# Designing a nanobody against a Thoeris anti-defense 2-like protein

The target is a Thoeris anti-defense 2-like domain-containing protein from Bacilli.

Target sequence: MNIREAIDIALPKGKAITRKEWQKEERMLWIIPTNTSACMILLSNREPVERKLLLGWQPTAEDLQADDWVTY

Starting nanobody, numbered sequentially along the chain: QVQLVESGGGLVRTGGSLRLSCAASGSTSSFKITKWYRQAPGLQREWIATIKNEHFRLYASSVEGRFTGSRENEETVYLYLNNLEPEDTAVYYCEVLVIAEARFYWGQGTQVTVSS

Predicted starting complex, target first:
Amino acid sequence: MNIREAIDIALPKGKAITRKEWQKEERMLWIIPTNTSACMILLSNREPVERKLLLGWQPTAEDLQADDWVTY
Amino acid sequence: QVQLVESGGGLVRTGGSLRLSCAASGSTSSFKITKWYRQAPGLQREWIATIKNEHFRLYASSVEGRFTGSRENEETVYLYLNNLEPEDTAVYYCEVLVIAEARFYWGQGTQVTVSS
Repeated sequence: MNIREAIDIALPKGKAITRKEWQKEERMLWIIPTNTSACMILLSNREPVERKLLLGWQPTAEDLQADDWVTY
Repeated sequence: QVQLVESGGGLVRTGGSLRLSCAASGSTSSFKITKWYRQAPGLQREWIATIKNEHFRLYASSVEGRFTGSRENEETVYLYLNNLEPEDTAVYYCEVLVIAEARFYWGQGTQVTVSS
């Protein structure tokens, strides 16, 4: 699904969204959408402690155009 | 104002188990993300778990399979520590992101001591 469709499912349920491409690379990345000043929250299991939860994740144009989004 | 209280720490023998809790009061309606860290004397703080809900739980490799987190509700998260080893001796902290506030809160920590 596209990012809009994924957010529509995830936001009211408090779920995360991710790309299938990210899971193939074993990057363990998830995005939690919010309607707050936290914006989009990045979660990562691979990164050092200081980068495992980042507020204000900024999608690339490629991320916005992707159709491999799923809810988590 | 949100207040965090960790509890459940104590002294146990190798192979023992403990249940830690992280209780966040004062903001009950917001979704939260709870992270657990530990810090042993003379070492850097180590991330050990991230708990959002029953479907989103992440663990550091050092504790995976032995530690399990669960969210009781938006106020309370438990961390079950099983098969404890002396290397698990540390002060355990929770950090809570209250999503509606975009704000992080920390607890004071609870001591876990594992004797051989």

All structures and binding effects here are computed rather than measured, and may be mistaken.

## Round 1: I33L and K52M

What do I33L in CDR1 and K52M in CDR2 do to the starting design?

Result: Predicted binding is reduced, so the start remains the parent sequence, the best design so far. Binder Ile33 rests against target Ile32 and Leu53, while binder Lys52 touches Ile32 and hydrogen-bonds to the target's Gly14 backbone. Methionine cannot make that side-chain bond, but the variant has no reliable pose to confirm a cause.

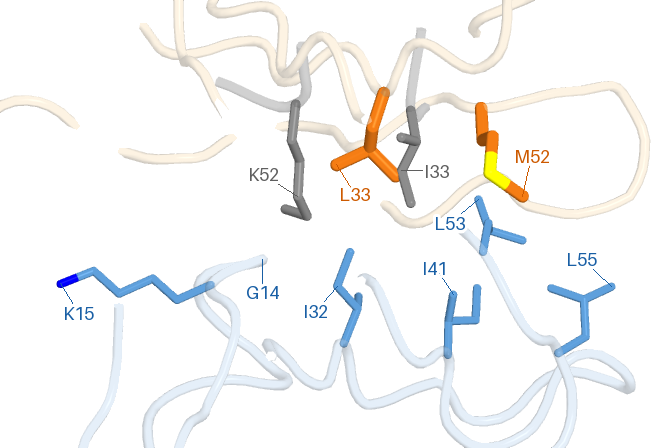
I33L and K52M near target Gly14, Ile32 and Leu53, with old side chains gray, new ones orange and target residues blue. The close-ups each come from a single predicted structure, whose polar contacts are dashed; only those that persist from model to model count as bonds in the text.

## Round 2: L97G and A102S

How does CDR3 respond to L97G and A102S?

Result: The pair comes out behind in the prediction. Binder Leu97 lies against target Leu53, and binder Ala102 against Ser37 and Ala38. Glycine removes a hydrophobic side chain and may loosen the loop, though the new placement is uncertain.

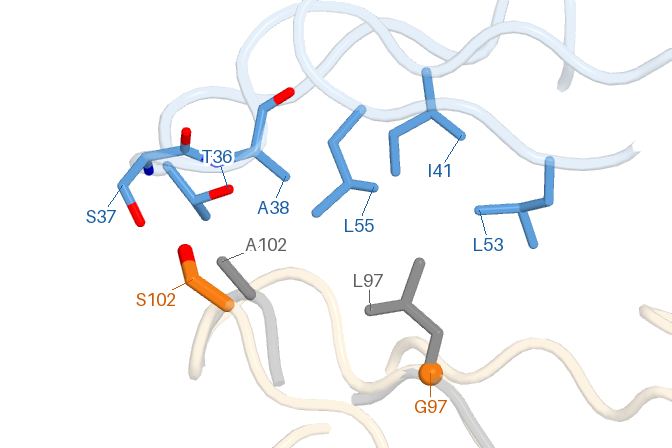
L97G and A102S overlaid on the parent pose, near target Ser37, Ala38 and Leu53.

## Round 3: E54P and F104P

What about prolines in CDR2 and CDR3, through E54P and F104P?

Result: They are predicted to be damaging. Binder Glu54 has no consistent target partner, but Phe104 covers target Leu53 and Leu55. Losing the ring or constraining either loop could explain why no dependable pose emerges.

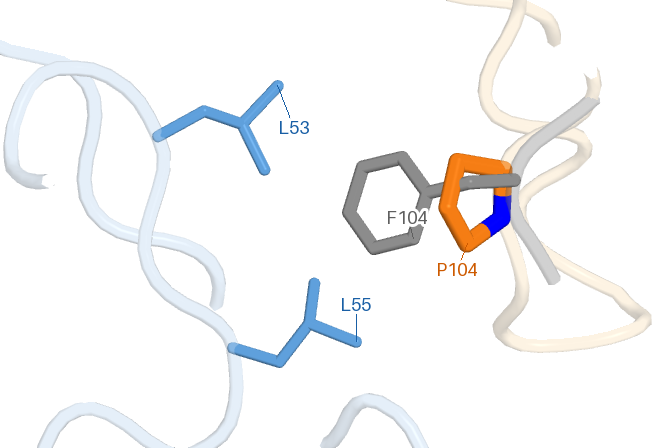
F104P overlaid on the parent pose, beside target Leu53 and Leu55.

## Round 4: F56I

What happens when F56I trades a CDR2 ring for a branched chain?

Result: The variant is far superior by the score and becomes the parent sequence. Binder Phe56 touches target Ala16, Trp30 and Leu43, whereas Ile56 meets Trp30 and Tyr72. Framework Trp47 also gains target Val49, and binder Ala102 loses Ser37. A more compact hydrophobic group may let the nanobody settle better.

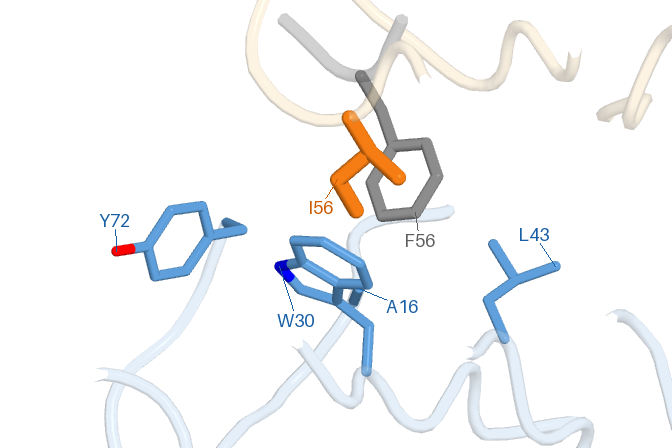
F56I among target Ala16, Trp30, Leu43 and Tyr72.

## Round 5: T50Q

Does T50Q, a longer polar side chain in CDR2, make a difference?

Result: It is expected to reduce affinity sharply, and is dropped. Binder Thr50 only grazes target Leu43, while Gln50 hydrogen-bonds to the backbone of target Lys52. That added bond does not explain the loss.

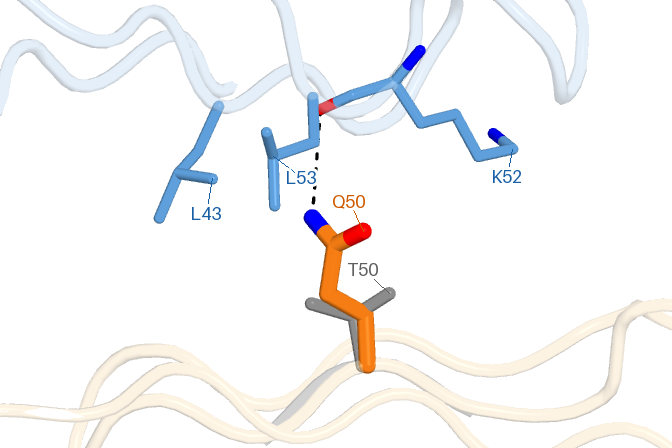
T50Q near target Leu43, Lys52 and Leu53.

## Round 6: F31Y and L97I

How do the conservative mutations F31Y in CDR1 and L97I in CDR3 fare?

Result: They come out far behind in the prediction. Binder Phe31 sits against target Lys13 and Gly14, and Leu97 against Leu53. An added hydroxyl or shifted branch might spoil those fits, but no trustworthy pose is available to check.

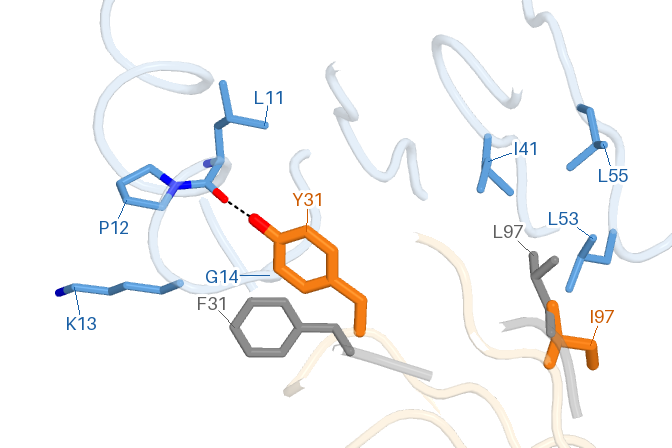
F31Y and L97I near target Lys13, Gly14 and Leu53.

## Round 7: L58F and I99P

What follows from L58F in CDR2 with I99P in CDR3?

Result: The variant is inferior by the score. Binder Phe58 keeps leucine's contacts with target Trp30 and Asn45, adding Ser44 and Lys52. Pro99 retains the backbone hydrogen bond to target Thr36 and the Ile41 contact, but loses Thr34. The proline may cost more than the ring supplies, though neither is tested alone.

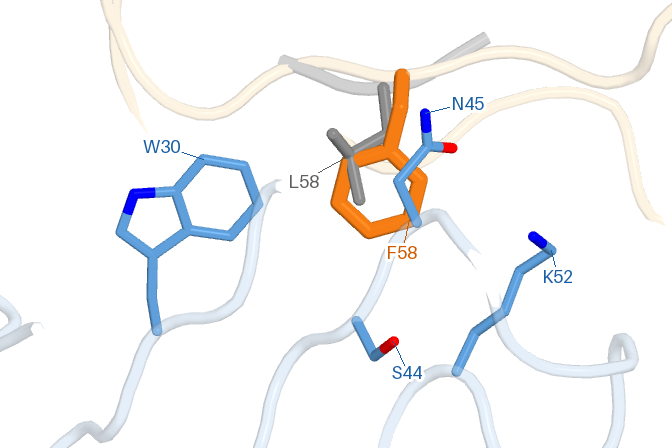
L58F beside target Trp30, Ser44, Asn45 and Lys52.

## Round 8: I56N

What if I56N makes this CDR2 position polar?

Result: Predicted binding is greatly reduced, and the pose becomes uncertain. Binder Ile56 lies against target Trp30 and Tyr72. Asparagine is similar in size, so those aromatic residues probably prefer a nonpolar partner.

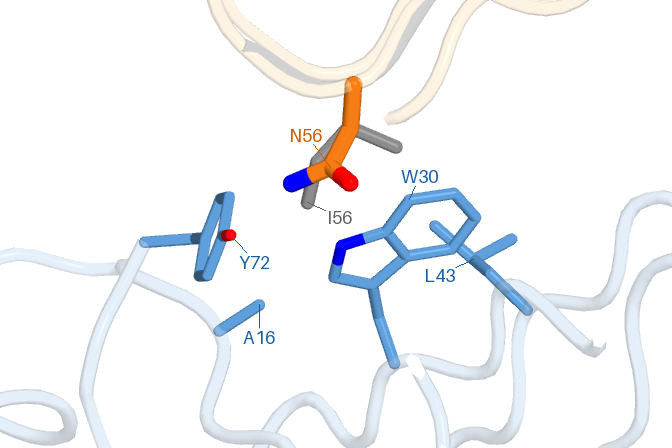
I56N overlaid on the parent pose, near target Trp30 and Tyr72.

## Round 9: H55I and I56A

How do the CDR2 neighbors H55I and I56A perform?

Result: They are expected to reduce affinity. Binder Ile55 touches target Tyr72 as histidine does, but Ala56 gives up Tyr72 and keeps only Trp30. New contacts elsewhere, with target Ile41, Leu43 and Leu53, do not compensate. Alanine may be too small, although H55I could contribute.

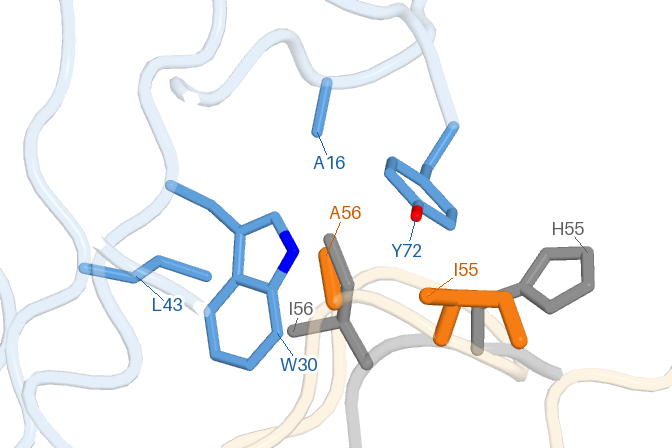
H55I and I56A near target Trp30 and Tyr72.

## Round 10: N53Y

What does an aromatic ring do in CDR2 with N53Y?

Result: It is predicted to be highly damaging. Binder Asn53 hydrogen-bonds to the backbone of Tyr72, the last residue in the target sequence. The bulkier tyrosine probably cannot reproduce that geometry, and the variant finds no convincing pose.

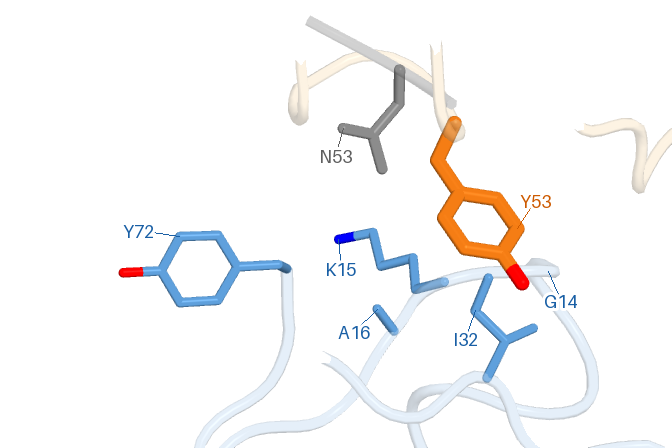
N53Y overlaid on the parent pose, near target Gly14, Lys15 and Tyr72.

## Round 11: F31D and I56F

What comes of pairing F31D in CDR1 with the reversion I56F?

Result: The combination is far inferior by the score. Binder Asp31 loses phenylalanine's hold on target Lys13 and Gly14. Phe56 adds target Ala16, Ile32 and Leu43, while binder His55 shifts from Tyr72 to Lys15 and Trp47 from Val49 to Asn45. Either the lost CDR1 packing or this rearrangement could be responsible.

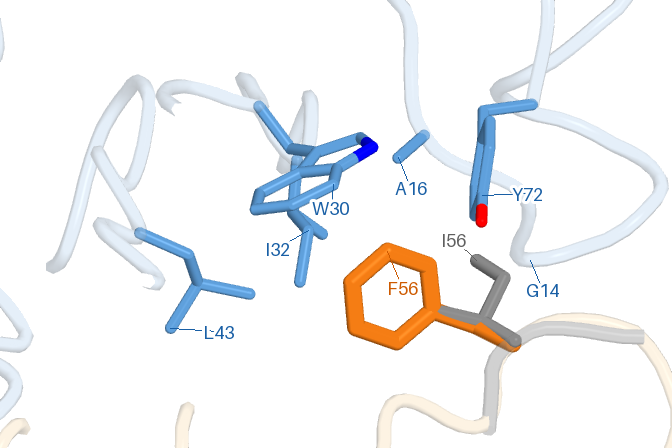
I56F near target Ala16, Trp30, Leu43 and Tyr72, with the old binder overlaid on the new pose.

## Round 12: A102S and F104I

How does CDR3 fare with A102S and F104I?

Result: Predicted binding is reduced. Where binder Ala102 simply touches target Ala38, serine hydrogen-bonds to Thr36, Ser37 and the Ala38 backbone. Ile104, however, loses phenylalanine's contact with target Leu53. Bonds that merely replace those to water may not repay lost hydrophobic packing.

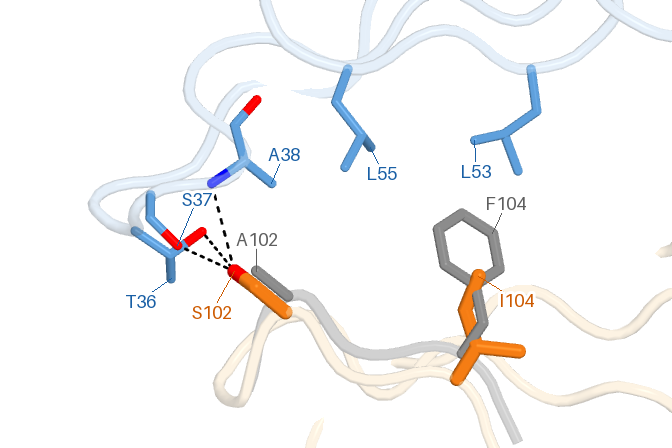
A102S and F104I near target Thr36, Ser37, Ala38 and Leu53.

## Round 13: K52Y and L58F

What happens with two CDR2 aromatics, K52Y and L58F?

Result: The pair is predicted to be advantageous and joins the parent sequence. Binder Tyr52 preserves lysine's bond to the target's Gly14 backbone and its Ile32 contact, while also packing against Gly14. Phe58 adds target Ser44 to Trp30 and Asn45, and binder Ile33 gains Ile41. The rings plausibly cover more surface, but their shares cannot be separated.

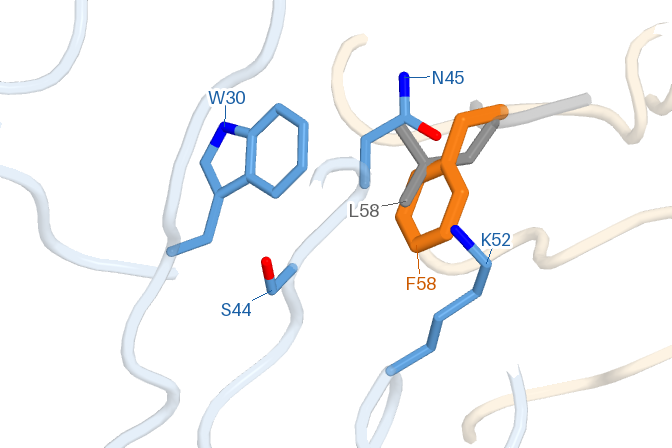
L58F near target Trp30, Ser44 and Asn45.

## Round 14: I56F and A100G

How does I56F behave now, alongside A100G in CDR3?

Result: The variant comes out far behind in the prediction. Binder position 100 only brushes target Thr36 either way. Phe56 adds target Ala16 and Leu43, but binder Ile33 loses Leu43 and Phe104 loses Leu53. This fits rounds 4 and 11 in suggesting that the ring unsettles the interface, though glycine's flexibility may also matter.

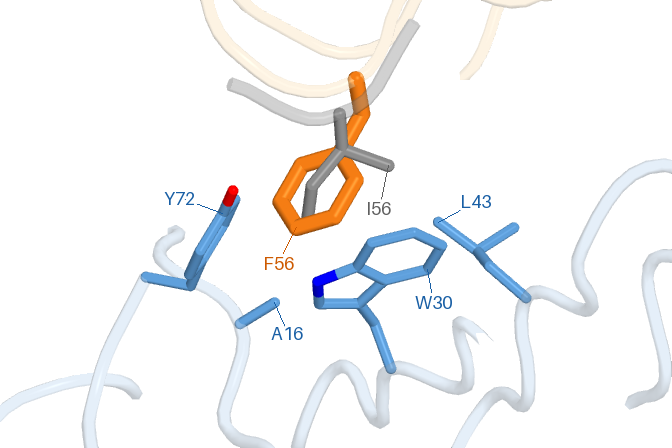
I56F beside target Ala16, Trp30, Leu43 and Tyr72.

## Round 15: I33Y and Y52W

What do the larger side chains of I33Y and Y52W bring?

Result: A steep fall in affinity is expected. Binder Tyr33 keeps target Leu43 and Leu53 but loses Ile32 and Ile41. Trp52 keeps Ile32 and reaches Leu43, yet forfeits both the bond and the packing at target Gly14. Binder Ile99 also loses Ile41, so the extra bulk may displace well-fitted contacts.

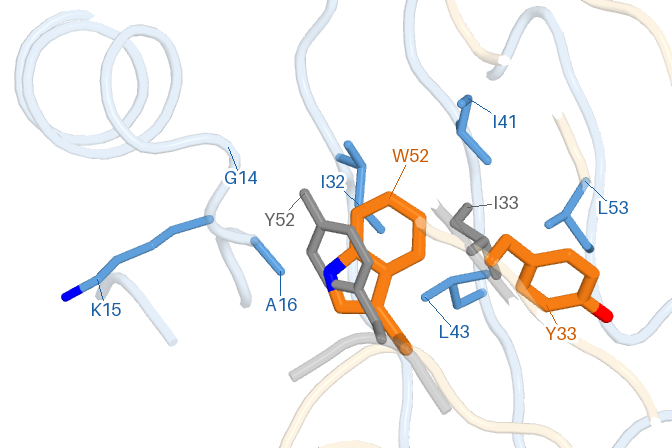
I33Y and Y52W among target Gly14, Ile32, Ile41, Leu43 and Leu53.

## Round 16: T50Q and A102V

What does T50Q do when combined with A102V in CDR3?

Result: Predicted binding is improved, and both mutations are kept. Binder Gln50 again bonds to the backbone of target Lys52, and Val102 keeps target Ala38 while trading Ser37 for Thr36. Binder Lys35 and Leu97 gain target Leu53 as Phe104 loses it, and Tyr52 takes over Leu43 from Ile33. Binder Ile99 loses its bond to Thr36. Since T50Q alone fares poorly in round 5, either valine outweighs it or the newer CDR2 aromatics accommodate it better.

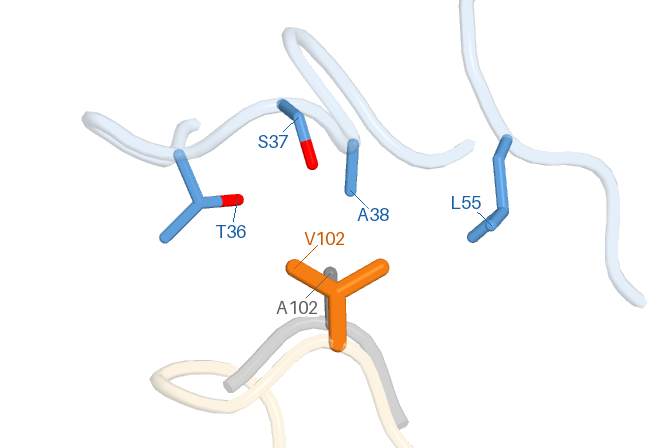
A102V beside target Thr36, Ser37 and Ala38.

## The final design

The best design carries T50Q, K52Y, F56I, L58F and A102V. It is far superior to the start by the score, with a confidently modelled interface.

Final sequence: QVQLVESGGGLVRTGGSLRLSCAASGSTSSFKITKWYRQAPGLQREWIAQIYNEHIRFYASSVEGRFTGSRENEETVYLYLNNLEPEDTAVYYCEVLVIAEVRFYWGQGTQVTVSS

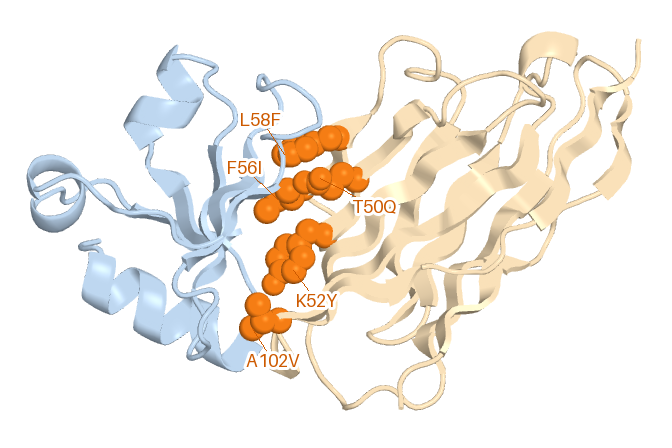
The final complex, with the target pale blue, the binder pale orange and side chains that differ from the start as orange spheres.

## What this target wants

The predictions favor hydrophobic cover of target Trp30, Ile32, Ile41, Leu43 and Leu53, together with hydrogen bonds to the target backbone. The clearest preferences lie in the binder's CDR2: a medium-sized aliphatic residue at 56 against Trp30, and a small polar Asn53 bonding to Tyr72. Tyr52, bonding to Gly14, and Phe58, over Trp30 and Asn45, are favored as a pair. Gln50 is supported only alongside these and Val102.

Elsewhere on the binder, evidence from paired mutations favors keeping Phe31 against target Lys13 and Gly14, and aliphatic Ile33, Leu97 and Ile99 across the hydrophobic patch. They argue against the tested loop prolines and glycines, replacing Phe104, and enlarging 33 and 52 together. The firmest warnings are against phenylalanine or asparagine at 56 and tyrosine at 53.